Designing a minibinder against a cytoplasmic protein from Bacillales

This site on a cytoplasmic protein from Bacillales mixes exposed loop backbone, polar side chains and hydrophobic patches. A binder must cover the nonpolar surface while replacing the hydrogen bonds that polar groups give up when water leaves. All structures and binding effects here are computed rather than measured.

Target sequence: MGKYIALIRGINVGGNKIVKMQDLKTMLQSLGFQNVKTYIQSGNIVLDGGDADAEAIRGSIEKGISDTFGFDASVIIRTEEEVKSVIANNPFELTEPEEFKRLYVLFLAGELTEEALARLGPYEDGEDKLRVIGKEMYILYSTKVSDSPLFKVPLEKIMGVSATSRNWNTVSKLAVMAAEG

Starting 70-residue binder: QDEYSIQTQILLDEAGQLEESLKKKGKKVIDMSLESFLIEFAKFTGMELTEDVIEKMAVIYIKLRKEEMQ

Each variant is compared with the template, the best design so far, which changes only where stated. Mutations name binder residues, and the partners they contact belong to the target.

Lys63Asn changes a helix 3 lysine that lies against target Asn12 and Ile18 and hydrogen-bonds to Gln41. Predicted affinity rises, and this variant becomes the template. Asparagine keeps the Ile18 contact and bonds to the backbone of Asn12 and Gly14, suggesting that a short, neutral amide suits this loop.

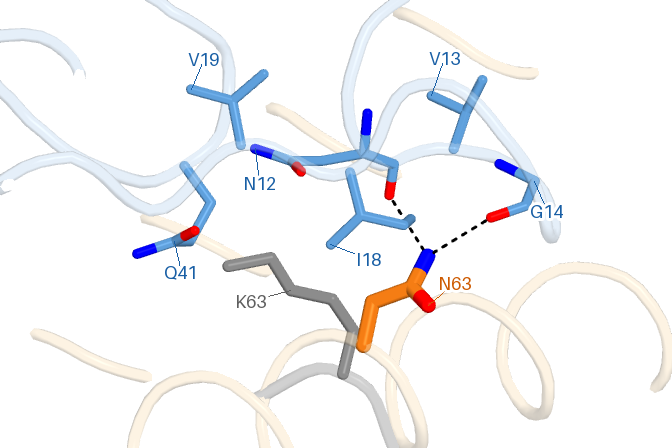
Lys63Asn near target Asn12, Gly14 and Ile18, with the old side chain gray, the new one orange and target residues blue. In every panel, a dashed line is a polar contact in that particular model; some don't hold up in repeat predictions, and the text doesn't count them.

In helix 1, Asp13Thr replaces a residue bonded to target Ser42, Thr170 and the Asn167 backbone. The mutation is predicted to be neutral. Threonine retains only the Ser42 bond, so aspartate's additional bonds may just repay the cost of burying its charge.

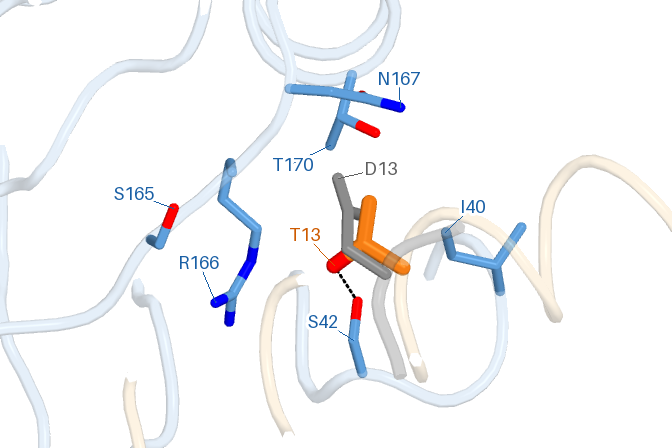
Asp13Thr beside target Ser42, Asn167 and Thr170.

Glu67Asp shortens a helix 3 acid that touches target Lys20 and Gln41 and bonds to the Met21 backbone. Predicted affinity holds about steady. Aspartate preserves these contacts, which probably explains the tolerance, and adds a Gln41 bond without evident benefit.

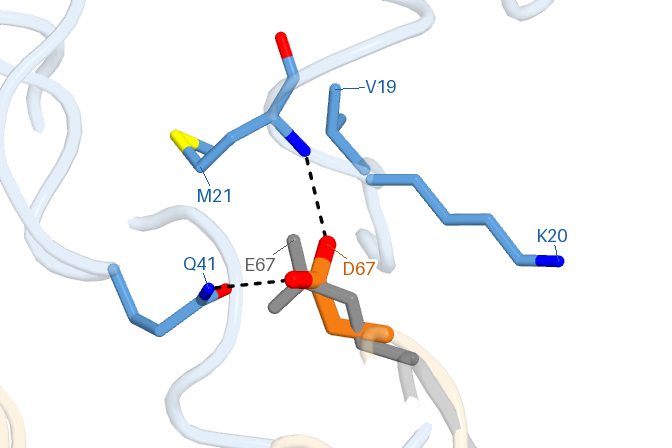
Glu67Asp with target Lys20, Met21 and Gln41.

Glu20Ala/Glu67Lys removes a helix 1 hydrogen bond to target Tyr39 and reverses the charge beside target Lys20. This variant is expected to be a weaker binder. Ala20 has no stable partner, while Lys67 stays against Lys20 but loses the Met21 bond. Either lost bonds or charge repulsion could be responsible.

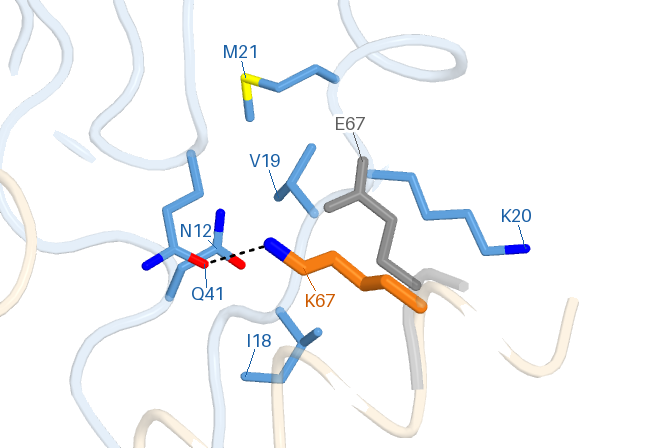
Glu67Lys near target Lys20 and Met21.

Glu20Asp/Asn63Asp/Leu64Ile alters the binder's contacts with target Tyr39, the Asn12 loop and Gln41, respectively. Predicted affinity falls. Asp20 and Ile64 only graze their partners, and Asp63 trades asparagine's backbone bonds for one to Gly15. Shorter reach and the loss of an amide donor may both matter.

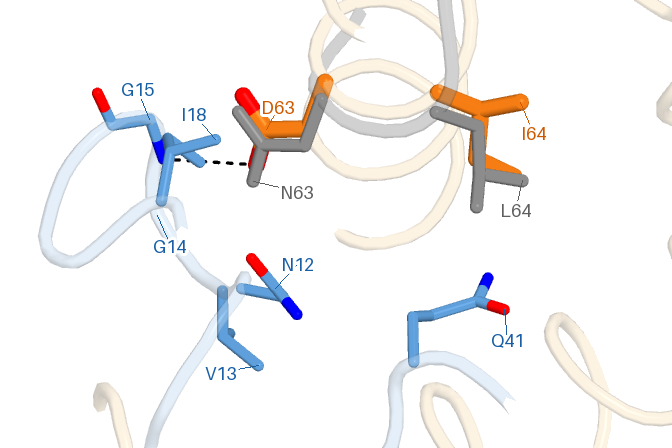
Asn63Asp and Leu64Ile with target Asn12, Gly15 and Gln41.

Gln1Val/Gln9Thr/Met47Lys changes a free terminus, a helix 1 glutamine bonded to the target strand from Ala163 to Ser165, and a loop methionine resting on Val145 and Ser146. The combination is predicted to be deleterious. Val1 remains free, while Thr9 and Lys47 make only glancing contact, so the loss plausibly comes from strand bonding or loop packing.

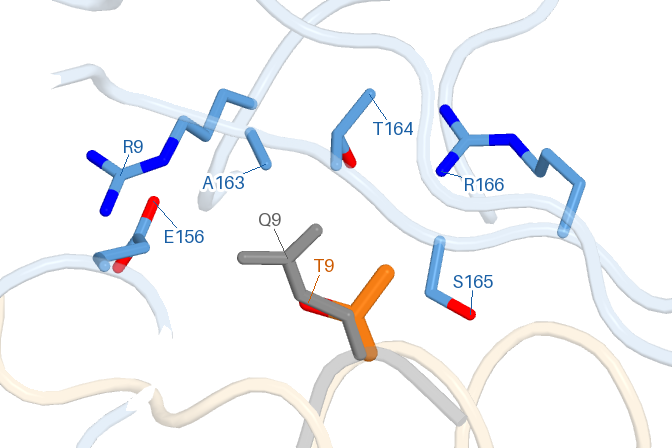
Gln9Thr alongside target Ala163, Thr164 and Ser165.

In Glu14Tyr/Gly16Ile/Glu48Arg, the original Glu14 bonds to target Tyr104 and Asn167, Gly16 skims Ile40, and Glu48 bonds through its backbone to Ser146, near Asp147. Predicted affinity falls sharply. Tyr14 meets Val145 and Ile16 meets Ile40 and Gln41, but both glutamates' bonds disappear. The new packing and the relief of repulsion from Asp147 apparently cannot compensate.

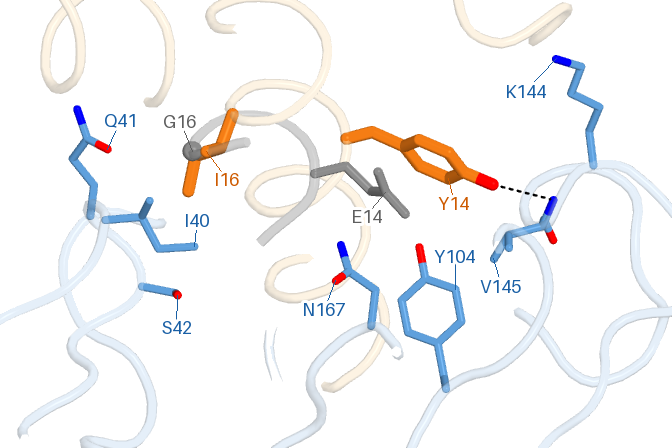
Glu14Tyr and Gly16Ile among target Ile40, Tyr104, Val145 and Asn167.

Ile60Val/Leu64Arg changes helix 3 where isoleucine brushes target Asn12 and Val13 and leucine leans on Gln41. A weaker binder is expected. Val60 still brushes Asn12 and Arg64 meets Gln41, but binder Asn63 and Glu67 lose bonds to the target backbone, hinting that the helix shifts.

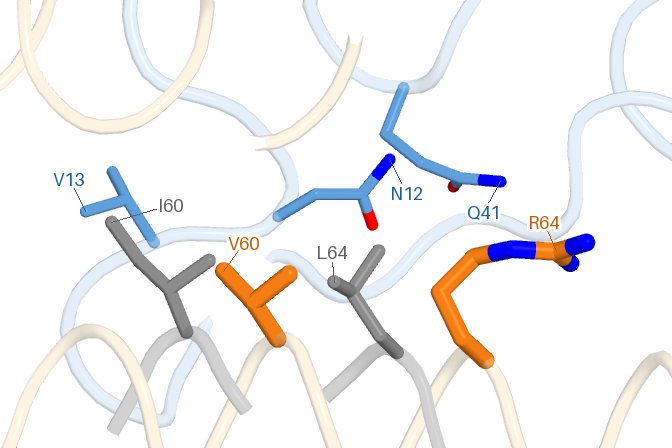
Ile60Val and Leu64Arg near target Asn12, Val13 and Gln41.

Val59Met lengthens a helix 3 side chain that covers target Gly14. The predicted effect is neutral. Methionine covers the same residue, and its extra length seems to find nothing useful.

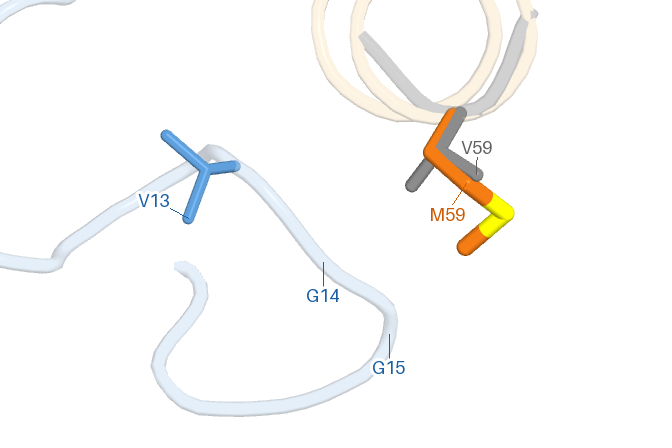
Val59Met beside target Val13, Gly14 and Gly15.

Glu14Gln/Asp52Gly removes the charge from the partner of target Tyr104 and Asn167, along with an aspartate that scarcely reaches Lys152. Predicted affinity falls. Gln14 holds only Tyr104, and Gly52 has no lasting contact. Position 14 may need a carboxylate, although glycine could also destabilize helix 3.

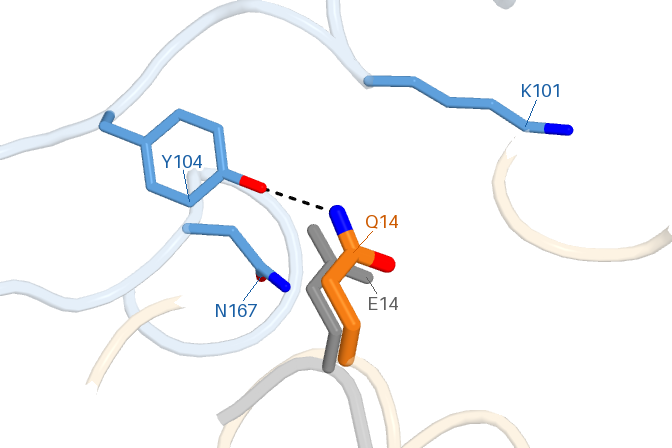
Glu14Gln with target Tyr104 and Asn167.

Asp13Gly/Met47Phe deletes the side chain bonded to target Ser42, Asn167 and Thr170, and enlarges the one on Val145 and Ser146. The pair is predicted to be beneficial and enters the template. Gly13 makes little contact, Phe47 keeps methionine's partners, and binder Tyr4 gains contacts with Arg9 and Ala163. The ring may fit its patch better, but neither mutation is tested alone.

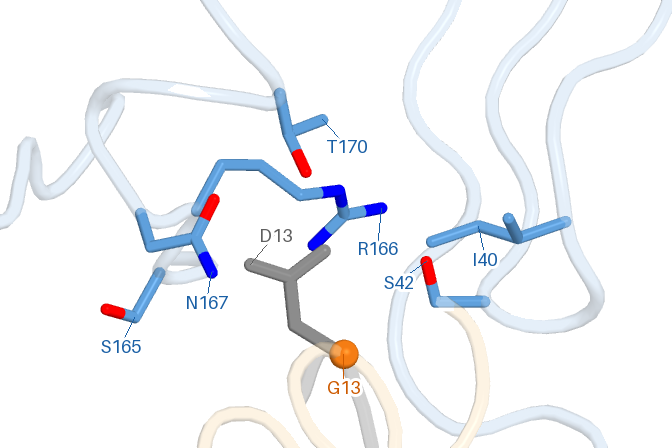
Asp13Gly near target Ser42, Asn167 and Thr170.

Glu3Gln/Gln9Trp/Glu20Trp replaces residues bonded to the target's Gly15 backbone, Thr164 and Tyr39, respectively. This variant is expected to be a much weaker binder. Gln3 disengages, Trp9 spreads over Leu106, Glu156 and the Thr164 strand, and Trp20 lies on Tyr39 and Ile40. Added bulk appears to be a poor substitute for those hydrogen bonds.

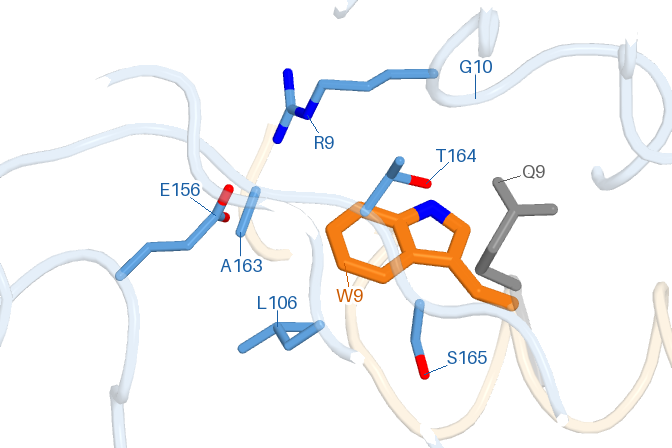
Gln9Trp among target Leu106, Glu156 and Thr164.

Gln9Ser/Gly13Asp/Glu67Ile shortens the glutamine bonded to target Thr164, restores aspartate where glycine hardly reaches Ser42, and replaces the acid on Lys20 and Met21. Predicted affinity rises, and all three mutations are carried forward. Ser9 bonds to the Ser165 backbone, Asp13 recovers its network, and Ile67 nestles against Ile18, Val19, Lys20 and Gln41. Broader nonpolar contact may help, though the contributions cannot be separated.

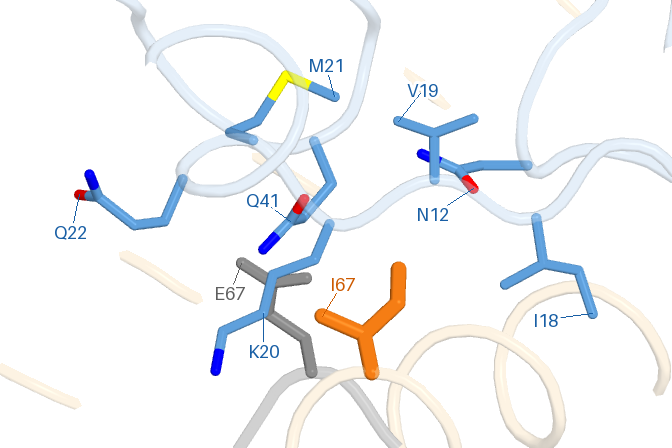
Glu67Ile with target Ile18, Val19, Lys20 and Gln41.

Asp13Ile/Glu19Pro/Asn63Asp changes the aspartate bonded around target Ser42, a glutamate marginally touching Gln41, and the amide holding the Asn12 loop. The set is predicted to be strongly deleterious. No reliable bound arrangement emerges, so contacts cannot explain the result, though proline may disrupt helix 1.

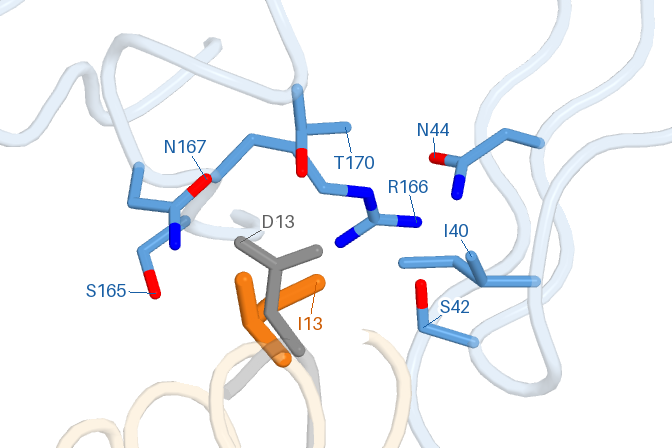
Asp13Ile with target Ser42, Arg166 and Thr170.

Ile60Ala/Ile67Val trims one isoleucine that skims target Asn12 and Val13 and another that spans Ile18 to Lys20 and Gln41. Predicted affinity falls. Ala60 loses contact and Val67 retains only Lys20, suggesting that the smaller side chains leave this surface underpacked.

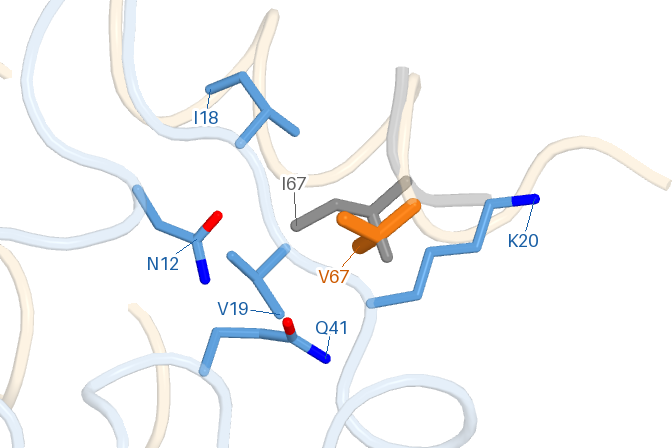
Ile67Val beside target Ile18, Val19 and Lys20.

Val59Lys puts a charge where valine covers target Gly14. The mutation is predicted to be neutral. Lysine merely grazes Val13, so the Gly14 contact probably contributes little.

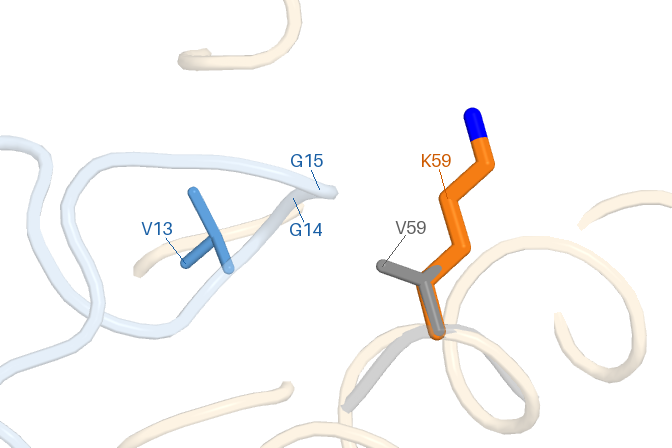
Val59Lys near target Val13 and Gly14.

Gln7Tyr/Ser9Tyr/Leu12Thr alters helix 1, where glutamine touches target Phe151, serine bonds to Ser165, and leucine sits among Asn12, Val13, Gln41 and Ser42. A far weaker binder is expected. Tyr7 adds Ser146, Tyr9 exchanges the Ser165 bond for one to Arg9, and Thr12 covers less of the target. Binder Tyr4 also loses its strand bonds, perhaps through crowding by Tyr9.

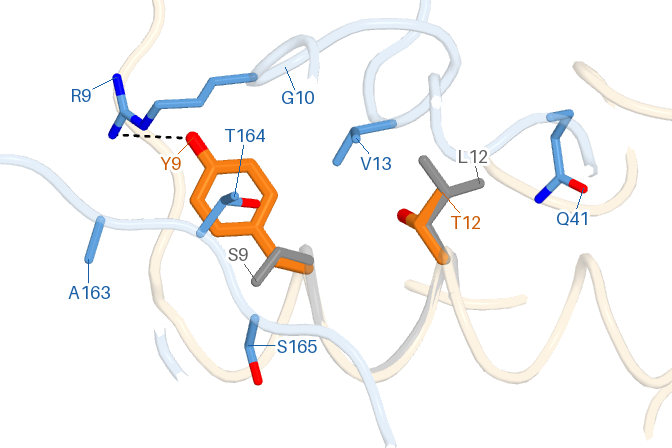
Ser9Tyr and Leu12Thr among target Arg9, Val13, Gln41 and Thr164.

The best design carries Gln9Ser/Met47Phe/Lys63Asn/Glu67Ile. Its interface is modelled with confidence, and it is expected to be a much stronger binder than the start.

Final sequence: QDEYSIQTSILLDEAGQLEESLKKKGKKVIDMSLESFLIEFAKFTGFELTEDVIEKMAVIYINLRKIEMQ

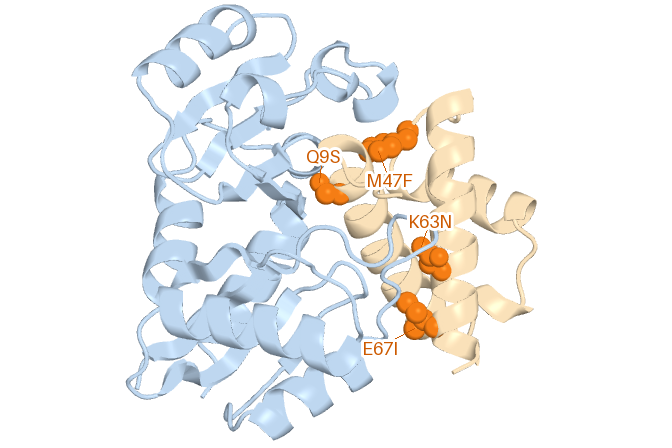
The final complex, with the target pale blue, the binder pale orange and side chains that differ from the start as orange spheres.

The predictions favor a binder whose helix 1 lays polar groups along the target's strands: serine at position 9, glutamate at 14 for Tyr104 and Asn167, and glutamate at 20 for Tyr39. Binder Tyr4, Ile6, Ile10 and Leu12 supply the surrounding packing, with Phe47 on target Val145. Helix 3 is best served by a neutral amide at 63 for the exposed loop backbone and isoleucine at 67 for the Ile18 patch. Only the benefit of Asn63 is isolated, and the other preferences are inferred from combined mutations.

Position 59 is tolerant, as is 13 toward threonine despite aspartate's extensive bonding. The predictions argue against combinations that put large aromatics at 9, remove the acid at 14, place an acid at 63, introduce proline into helix 1, or trim the hydrophobic side chains at 60 and 67.